The target is the bacterial GxxExxY protein.

Target sequence: MSTGSLIHSEISKAIIGSAMTVLNTLKPGLSEKAYENALVIELRKRGHQVNQQKRHDVFYDGILIDTLIPDMIVDELVIADPKVKDDFTPTDQAQVIGYLAISGLKLALLLNFKHADLQWKRVVR

Starting binder sequence: MKVKLEDIDDPEKAKEIAEELYEELKDIKELNIPNTSSFYRQYIKKYKNKEVVLNPEDMMVLLQHIEFKYPELLGKKVDELIKRLQ

All structures and binding outcomes described here were predicted by computer, and none was measured.

## Design 1: N32K

The N32K mutation had a large positive predicted effect. Binder position 32 lay in a loop, where neither asparagine nor lysine held a steady contact with the target. Elsewhere, the binder's Arg41 stopped packing against target Gln119, and its Gln86 lost a hydrogen bond to the backbone of target Leu6. These changes did not explain the gain. The N32K design became the template.

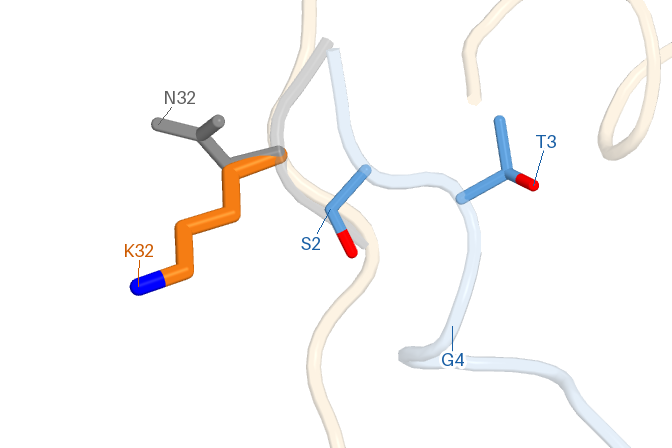
N32K near target Ser2, Thr3 and Gly4, with the old side chain in gray, the new one in orange and target residues in blue. Each close-up shows one of several predicted models, with close polar atoms joined by dashes; the text counts only contacts that most of the models share.

## Design 2: Q64N

With Q64N, the design was expected to be a much weaker binder. Gln64, in the binder's fourth helix, had rested against target Trp120 and hydrogen-bonded to Arg122. Asparagine, with the same amide on a side chain one carbon shorter, kept neither contact, probably for lack of reach. The pose also shifted, and the backbone of binder Pro34 lost its bond to Arg122. The template kept Gln64.

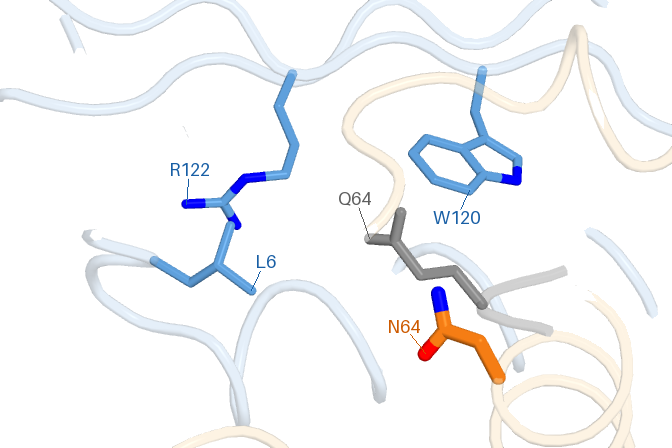
Q64N with target Leu6, Trp120 and Arg122.

## Design 3: S37N

S37N made the design less likely to bind, by the model. In the binder's loop, Ser37 had packed against target Trp120 and bonded to its backbone. Asn37 did the same, and added a hydrogen bond to the backbone of target Leu118 and packing against Gln119. The richer contacts left the decline unexplained, and the template was unchanged.

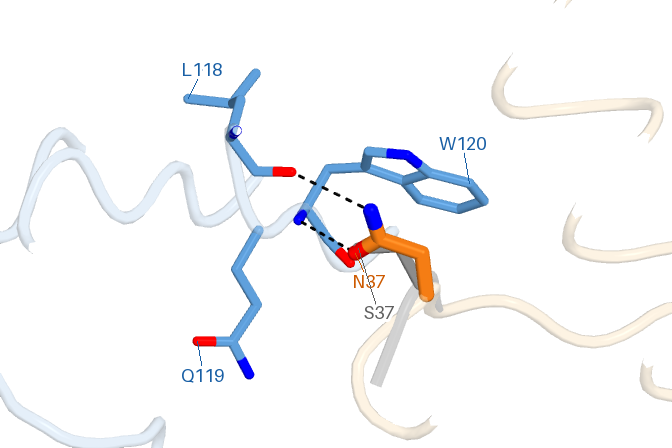
S37N beside target Leu118, Gln119 and Trp120.

## Design 4: Q64D

The predicted effect of Q64D was strongly negative. Aspartate might in principle have paired with target Arg122, but it made no lasting contact there or with Trp120. Binder Asn35 also lost packing and a hydrogen bond with Arg122. Since asparagine and aspartate both fell short, glutamine's length seemed to matter at this position. Gln64 stayed.

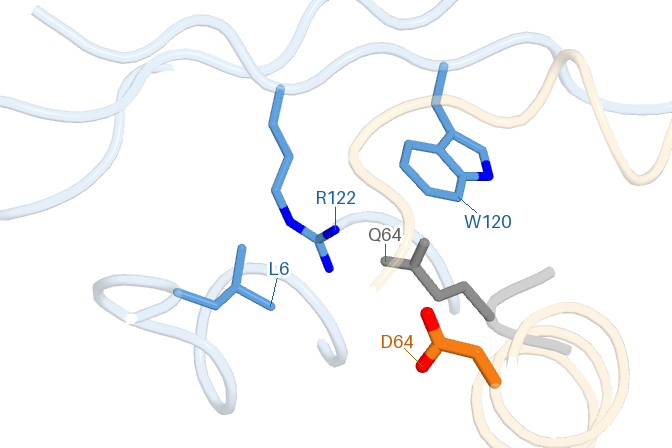
Q64D with target Leu6, Trp120 and Arg122.

## Design 5: S37N and F68Y

Together, S37N and F68Y gave a design expected to be a stronger binder. Asn37 made the same contacts as in design 3. In the fourth helix, Tyr68 preserved the packing of phenylalanine against target Lys13, Ile16, Met20 and Trp120, and added a hydrogen bond to Arg122.

This design differed from design 3 only by F68Y, so the gain pointed to tyrosine, whose hydroxyl plausibly supplied a polar link while the ring still covered the largely hydrophobic patch. Whether Asn37 helped alongside it was unknown. Both mutations entered the template.

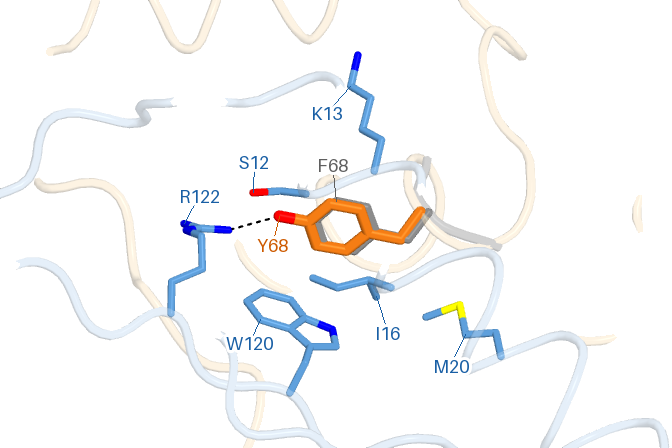
F68Y among target Ser12, Lys13, Ile16, Met20, Trp120 and Arg122.

## Design 6: N35M

N35M had a negative predicted effect. The binder's loop residue Asn35 had packed against target Arg122 and bonded to it through both backbone and side chain. Methionine retained the packing and the backbone pairing and also touched target Ser5, but the side-chain bond disappeared. A longer, nonpolar residue apparently suited this spot less well, and it was not adopted.

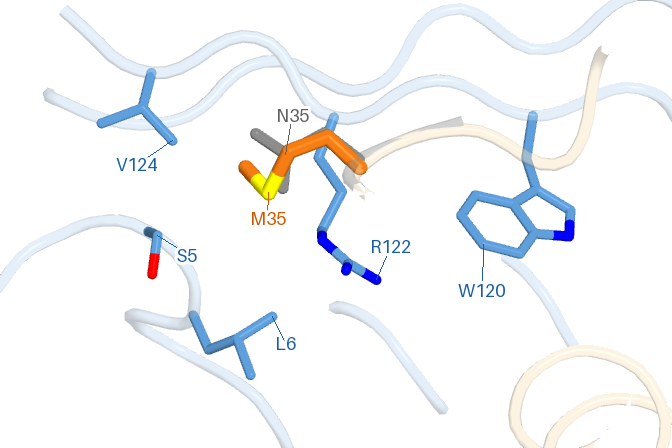
N35M with target Ser5, Leu6, Trp120, Arg122 and Val124.

## Design 7: E67K

After E67K, the design was far less likely to bind, by the model. Glu67, in the binder's fourth helix, had formed a salt bridge with target Lys13. The mutant could not be placed reliably on the target, so its contacts were unknown. Reversing the charge probably turned an attraction into a repulsion. The template retained Glu67.

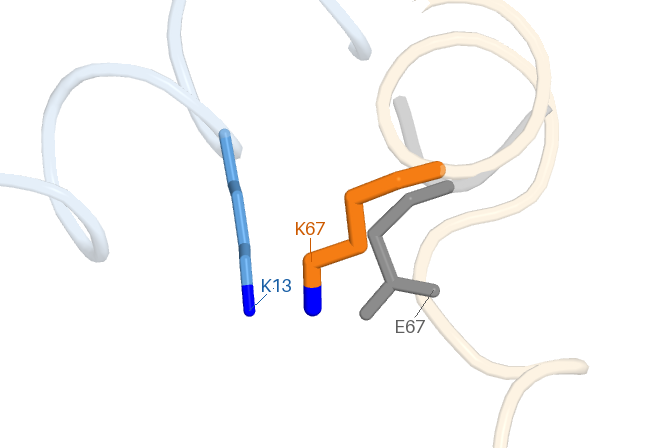
E67K near target Lys13, with the variant laid onto the earlier design's pose.

## Design 8: N35Q

The N35Q design was expected to be a weaker binder. Glutamine reproduced asparagine's contacts with target Arg122, but binder Pro34, Gln64 and Tyr68 all lost their hydrogen bonds to that residue. Methionine and glutamine are both longer than asparagine, which suggested that extra length fitted poorly beside Arg122 even when the amide was preserved. Asn35 remained.

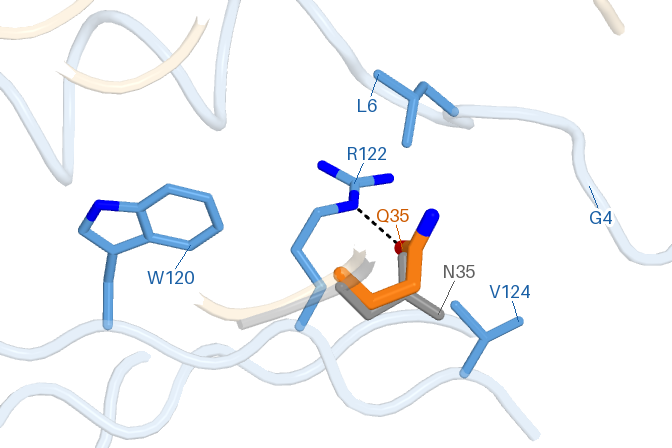
N35Q with target Gly4, Leu6, Trp120, Arg122 and Val124.

## Design 9: R41M

R41M made the design more likely to bind, by the model. Arg41, in the binder's third helix, had hydrogen-bonded to target His115 and packed against His115 and Gln119. Methionine gave up the bond but lay along His115, Asp117, Leu118 and Gln119. Nearby, binder Tyr40 gained a hydrogen bond to Asp117, while Ser38 lost one to Gln119. A flexible, uncharged side chain seemed to fit this stretch of the target more closely. Met41 was carried into the template.

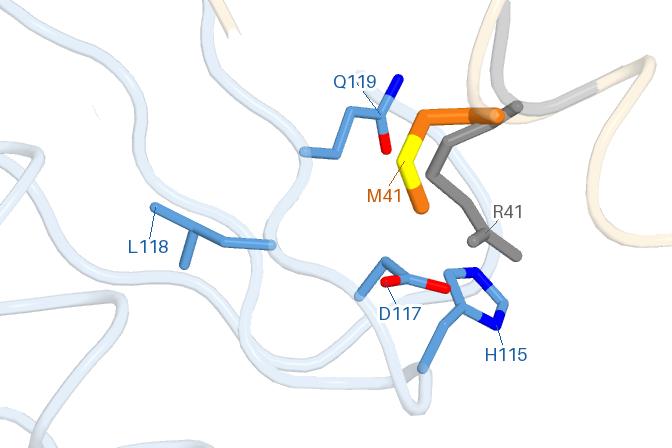
R41M against target His115, Asp117, Leu118 and Gln119.

## Design 10: M41L

For M41L, the predicted effect was negative. Leucine still touched target His115 and Gln119 but no longer Asp117 or Leu118, although binder Ser38 recovered its bond to Gln119. Hydrophobicity alone appeared insufficient, since the shorter, branched side chain covered less of the site than methionine. The template kept Met41.

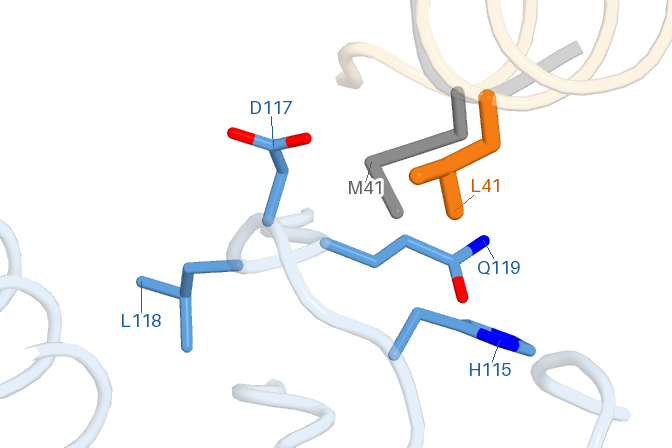
M41L against target His115, Asp117, Leu118 and Gln119.

## Design 11: K45F

K45F produced a design expected to be a far weaker binder. Lys45, in the binder's third helix, had only grazed target His115, and the mutant had no dependable bound structure. Such a faint contact did little to explain the drop, though a rigid, nonpolar ring may have been ill suited to the edge of the interface. The mutation was dropped.

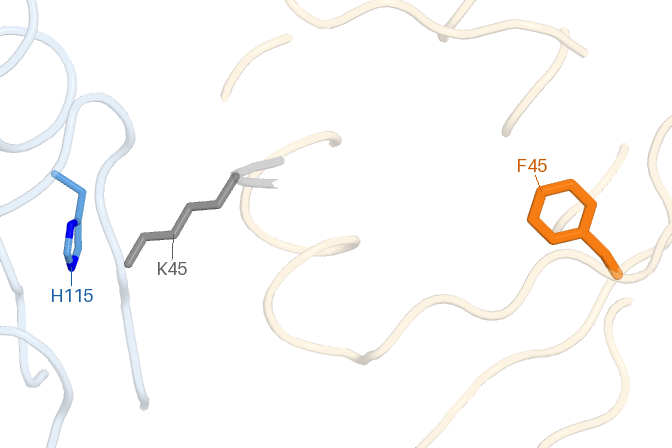
K45F near target His115, with the variant laid onto the earlier design's pose.

## Design 12: Q86V

The predicted effect of Q86V was about neutral. Gln86, the binder's last residue, had packed against target Gly4, Ser5 and Leu6 and hydrogen-bonded to the Leu6 backbone. Valine lost the contacts with Leu6 and settled against Thr3, Gly4 and Ser5. The exchange suggested that this hydrogen bond was dispensable. With no clear gain, Gln86 stayed in the template.

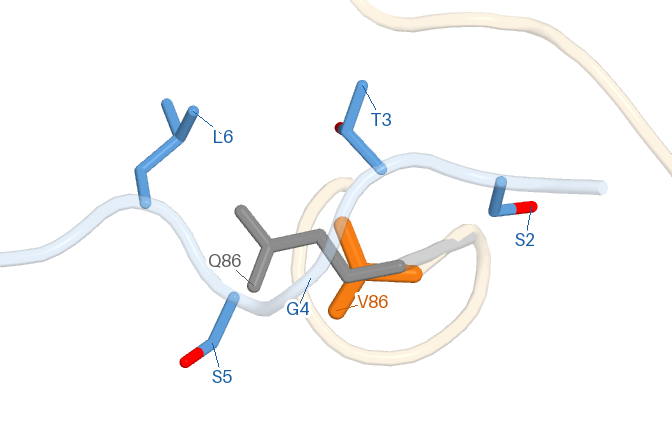
Q86V beside target Ser2, Thr3, Gly4, Ser5 and Leu6.

## Design 13: I33M

By the model, I33M left the design much less likely to bind. Ile33, in the binder's loop, had just brushed target Arg122, whereas methionine packed against Leu6. At the same time, binder Pro34 and Gln64 lost their hydrogen bonds to Arg122, and His65 lost its bond to target Trp120. The branched isoleucine may have helped hold the loop and fourth helix in position. It was retained.

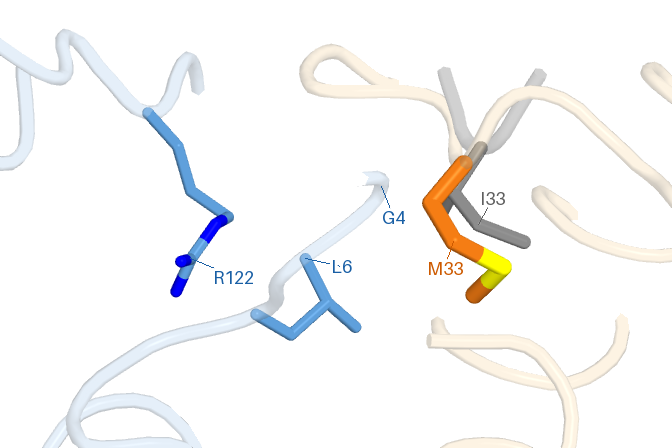
I33M with target Gly4, Leu6 and Arg122.

## Design 14: M41A and Y68F

Combining M41A with Y68F had a negative predicted effect. Ala41 touched only target Gln119, giving up His115, Asp117 and Leu118, and binder Tyr40 lost its bond to Asp117. Phe68 packed as tyrosine had but could not hydrogen-bond to target Arg122. Both losses agreed with earlier designs, but their shares of the decline could not be separated. Neither mutation was kept.

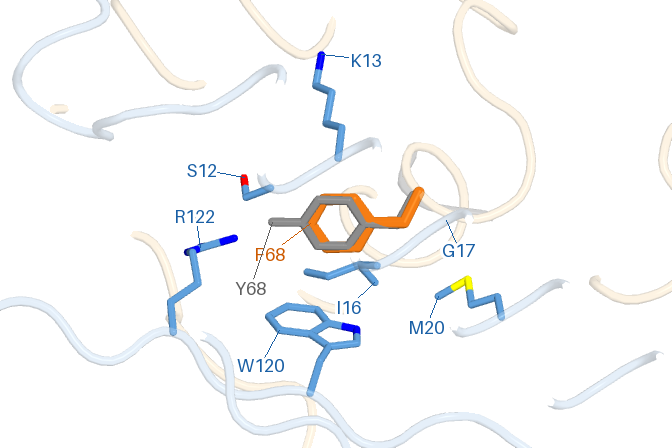
Y68F among target Ser12, Lys13, Ile16, Gly17, Met20, Trp120 and Arg122.

## Design 15: T36Y and K45T

The design carrying T36Y and K45T was expected to be a much weaker binder. In the binder's loop, Thr36 had bonded to the backbone of target Trp120 and packed against Lys121, while Lys45 had been marginal to the interface. No reliable pose emerged for the mutant. Tyrosine may have been too bulky so close to the target's strand, but design 11 had shown that position 45 was also sensitive, so either mutation could have been responsible. The template was unchanged.

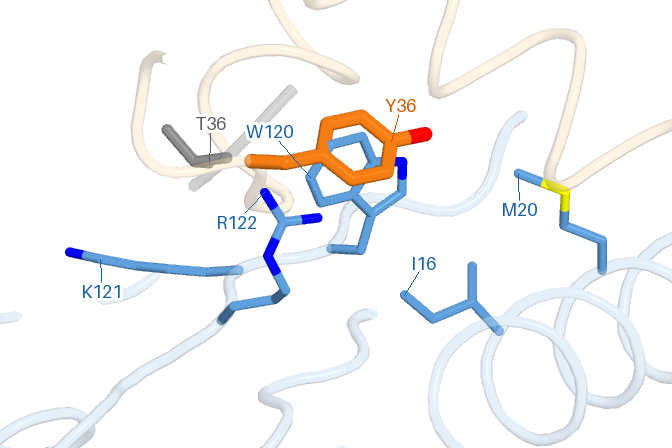
T36Y near target Ile16, Met20, Trp120, Lys121 and Arg122, with the variant laid onto the earlier design's pose.

## Design 16: N37H

A large negative effect was predicted for N37H. The binder's Asn37 had bonded to the backbone of target Leu118 and Trp120 and packed against Gln119 and Trp120. With histidine, the binder's placement became uncertain. Serine and asparagine had both fitted against this strand, so the imidazole ring was probably too large or rigid for the space. Asn37 was kept.

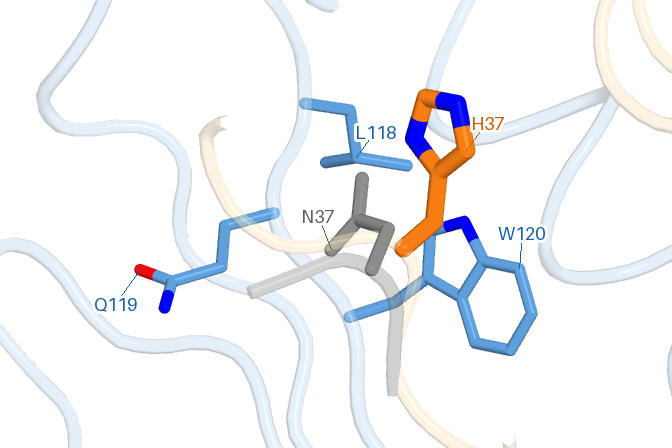
N37H beside target Leu118, Gln119 and Trp120.

## Design 17: Y40N

With Y40N, the design was less likely to bind, by the model. Tyr40, in the binder's third helix, had both packed against and hydrogen-bonded to target Asp117. Asparagine made no persistent contact, and neighbouring Met41 lost its packing against target Leu118. Although polar, the smaller side chain probably could not span the gap. The template kept Tyr40.

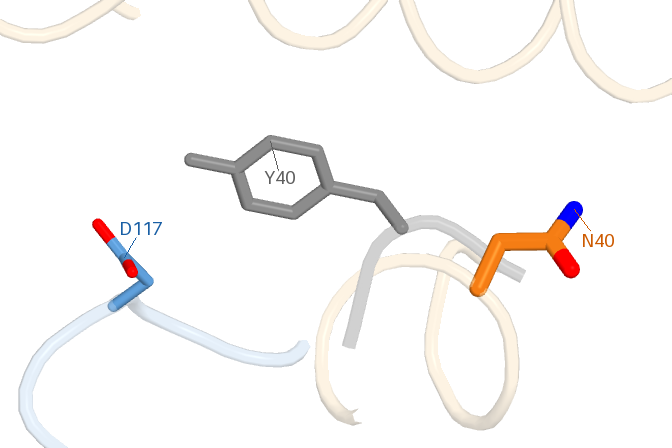
Y40N near target Asp117.

## The final design

The best design overall was design 9, carrying N32K, S37N, F68Y and R41M. It had a confidently predicted interface and was expected to be a much stronger binder than the starting sequence.

Final binder sequence: MKVKLEDIDDPEKAKEIAEELYEELKDIKELKIPNTNSFYMQYIKKYKNKEVVLNPEDMMVLLQHIEYKYPELLGKKVDELIKRLQ

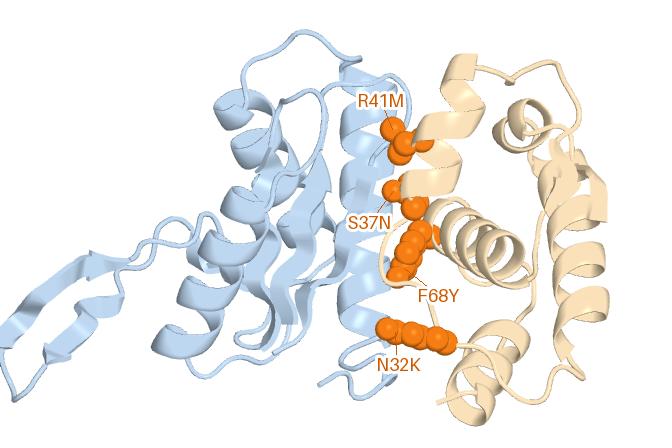
The final complex, with the target in pale blue, the binder in pale orange and the side chains that differ from the start as orange spheres.

## What the predictions favored

The modelled interface centred on the target strand from Gln119 to Arg122, which paired with binder residues 35 to 37. The predictions favored compact polar side chains there: asparagine at 35, threonine at 36 (changed only alongside another mutation), and serine or asparagine at 37.

In the fourth helix, they favored glutamine at 64 to reach target Trp120 and Arg122, and a negative charge at 67 facing Lys13. Tyrosine at 68 covered the patch around Ile16, Met20 and Trp120 while bonding to Arg122. In the third helix, tyrosine at 40 and flexible methionine at 41 best matched the target stretch from His115 to Gln119. Lys32, Ile33 and Lys45 were also preferred despite little or no direct contact, whereas position 86 accepted glutamine or valine.

The changes to avoid, by the model, were shortening the side chains at 40, 41 or 64, lengthening the one at 35, reversing the charge at 67, placing methionine at 33, and introducing a ring at 37 or 45, and possibly at 36.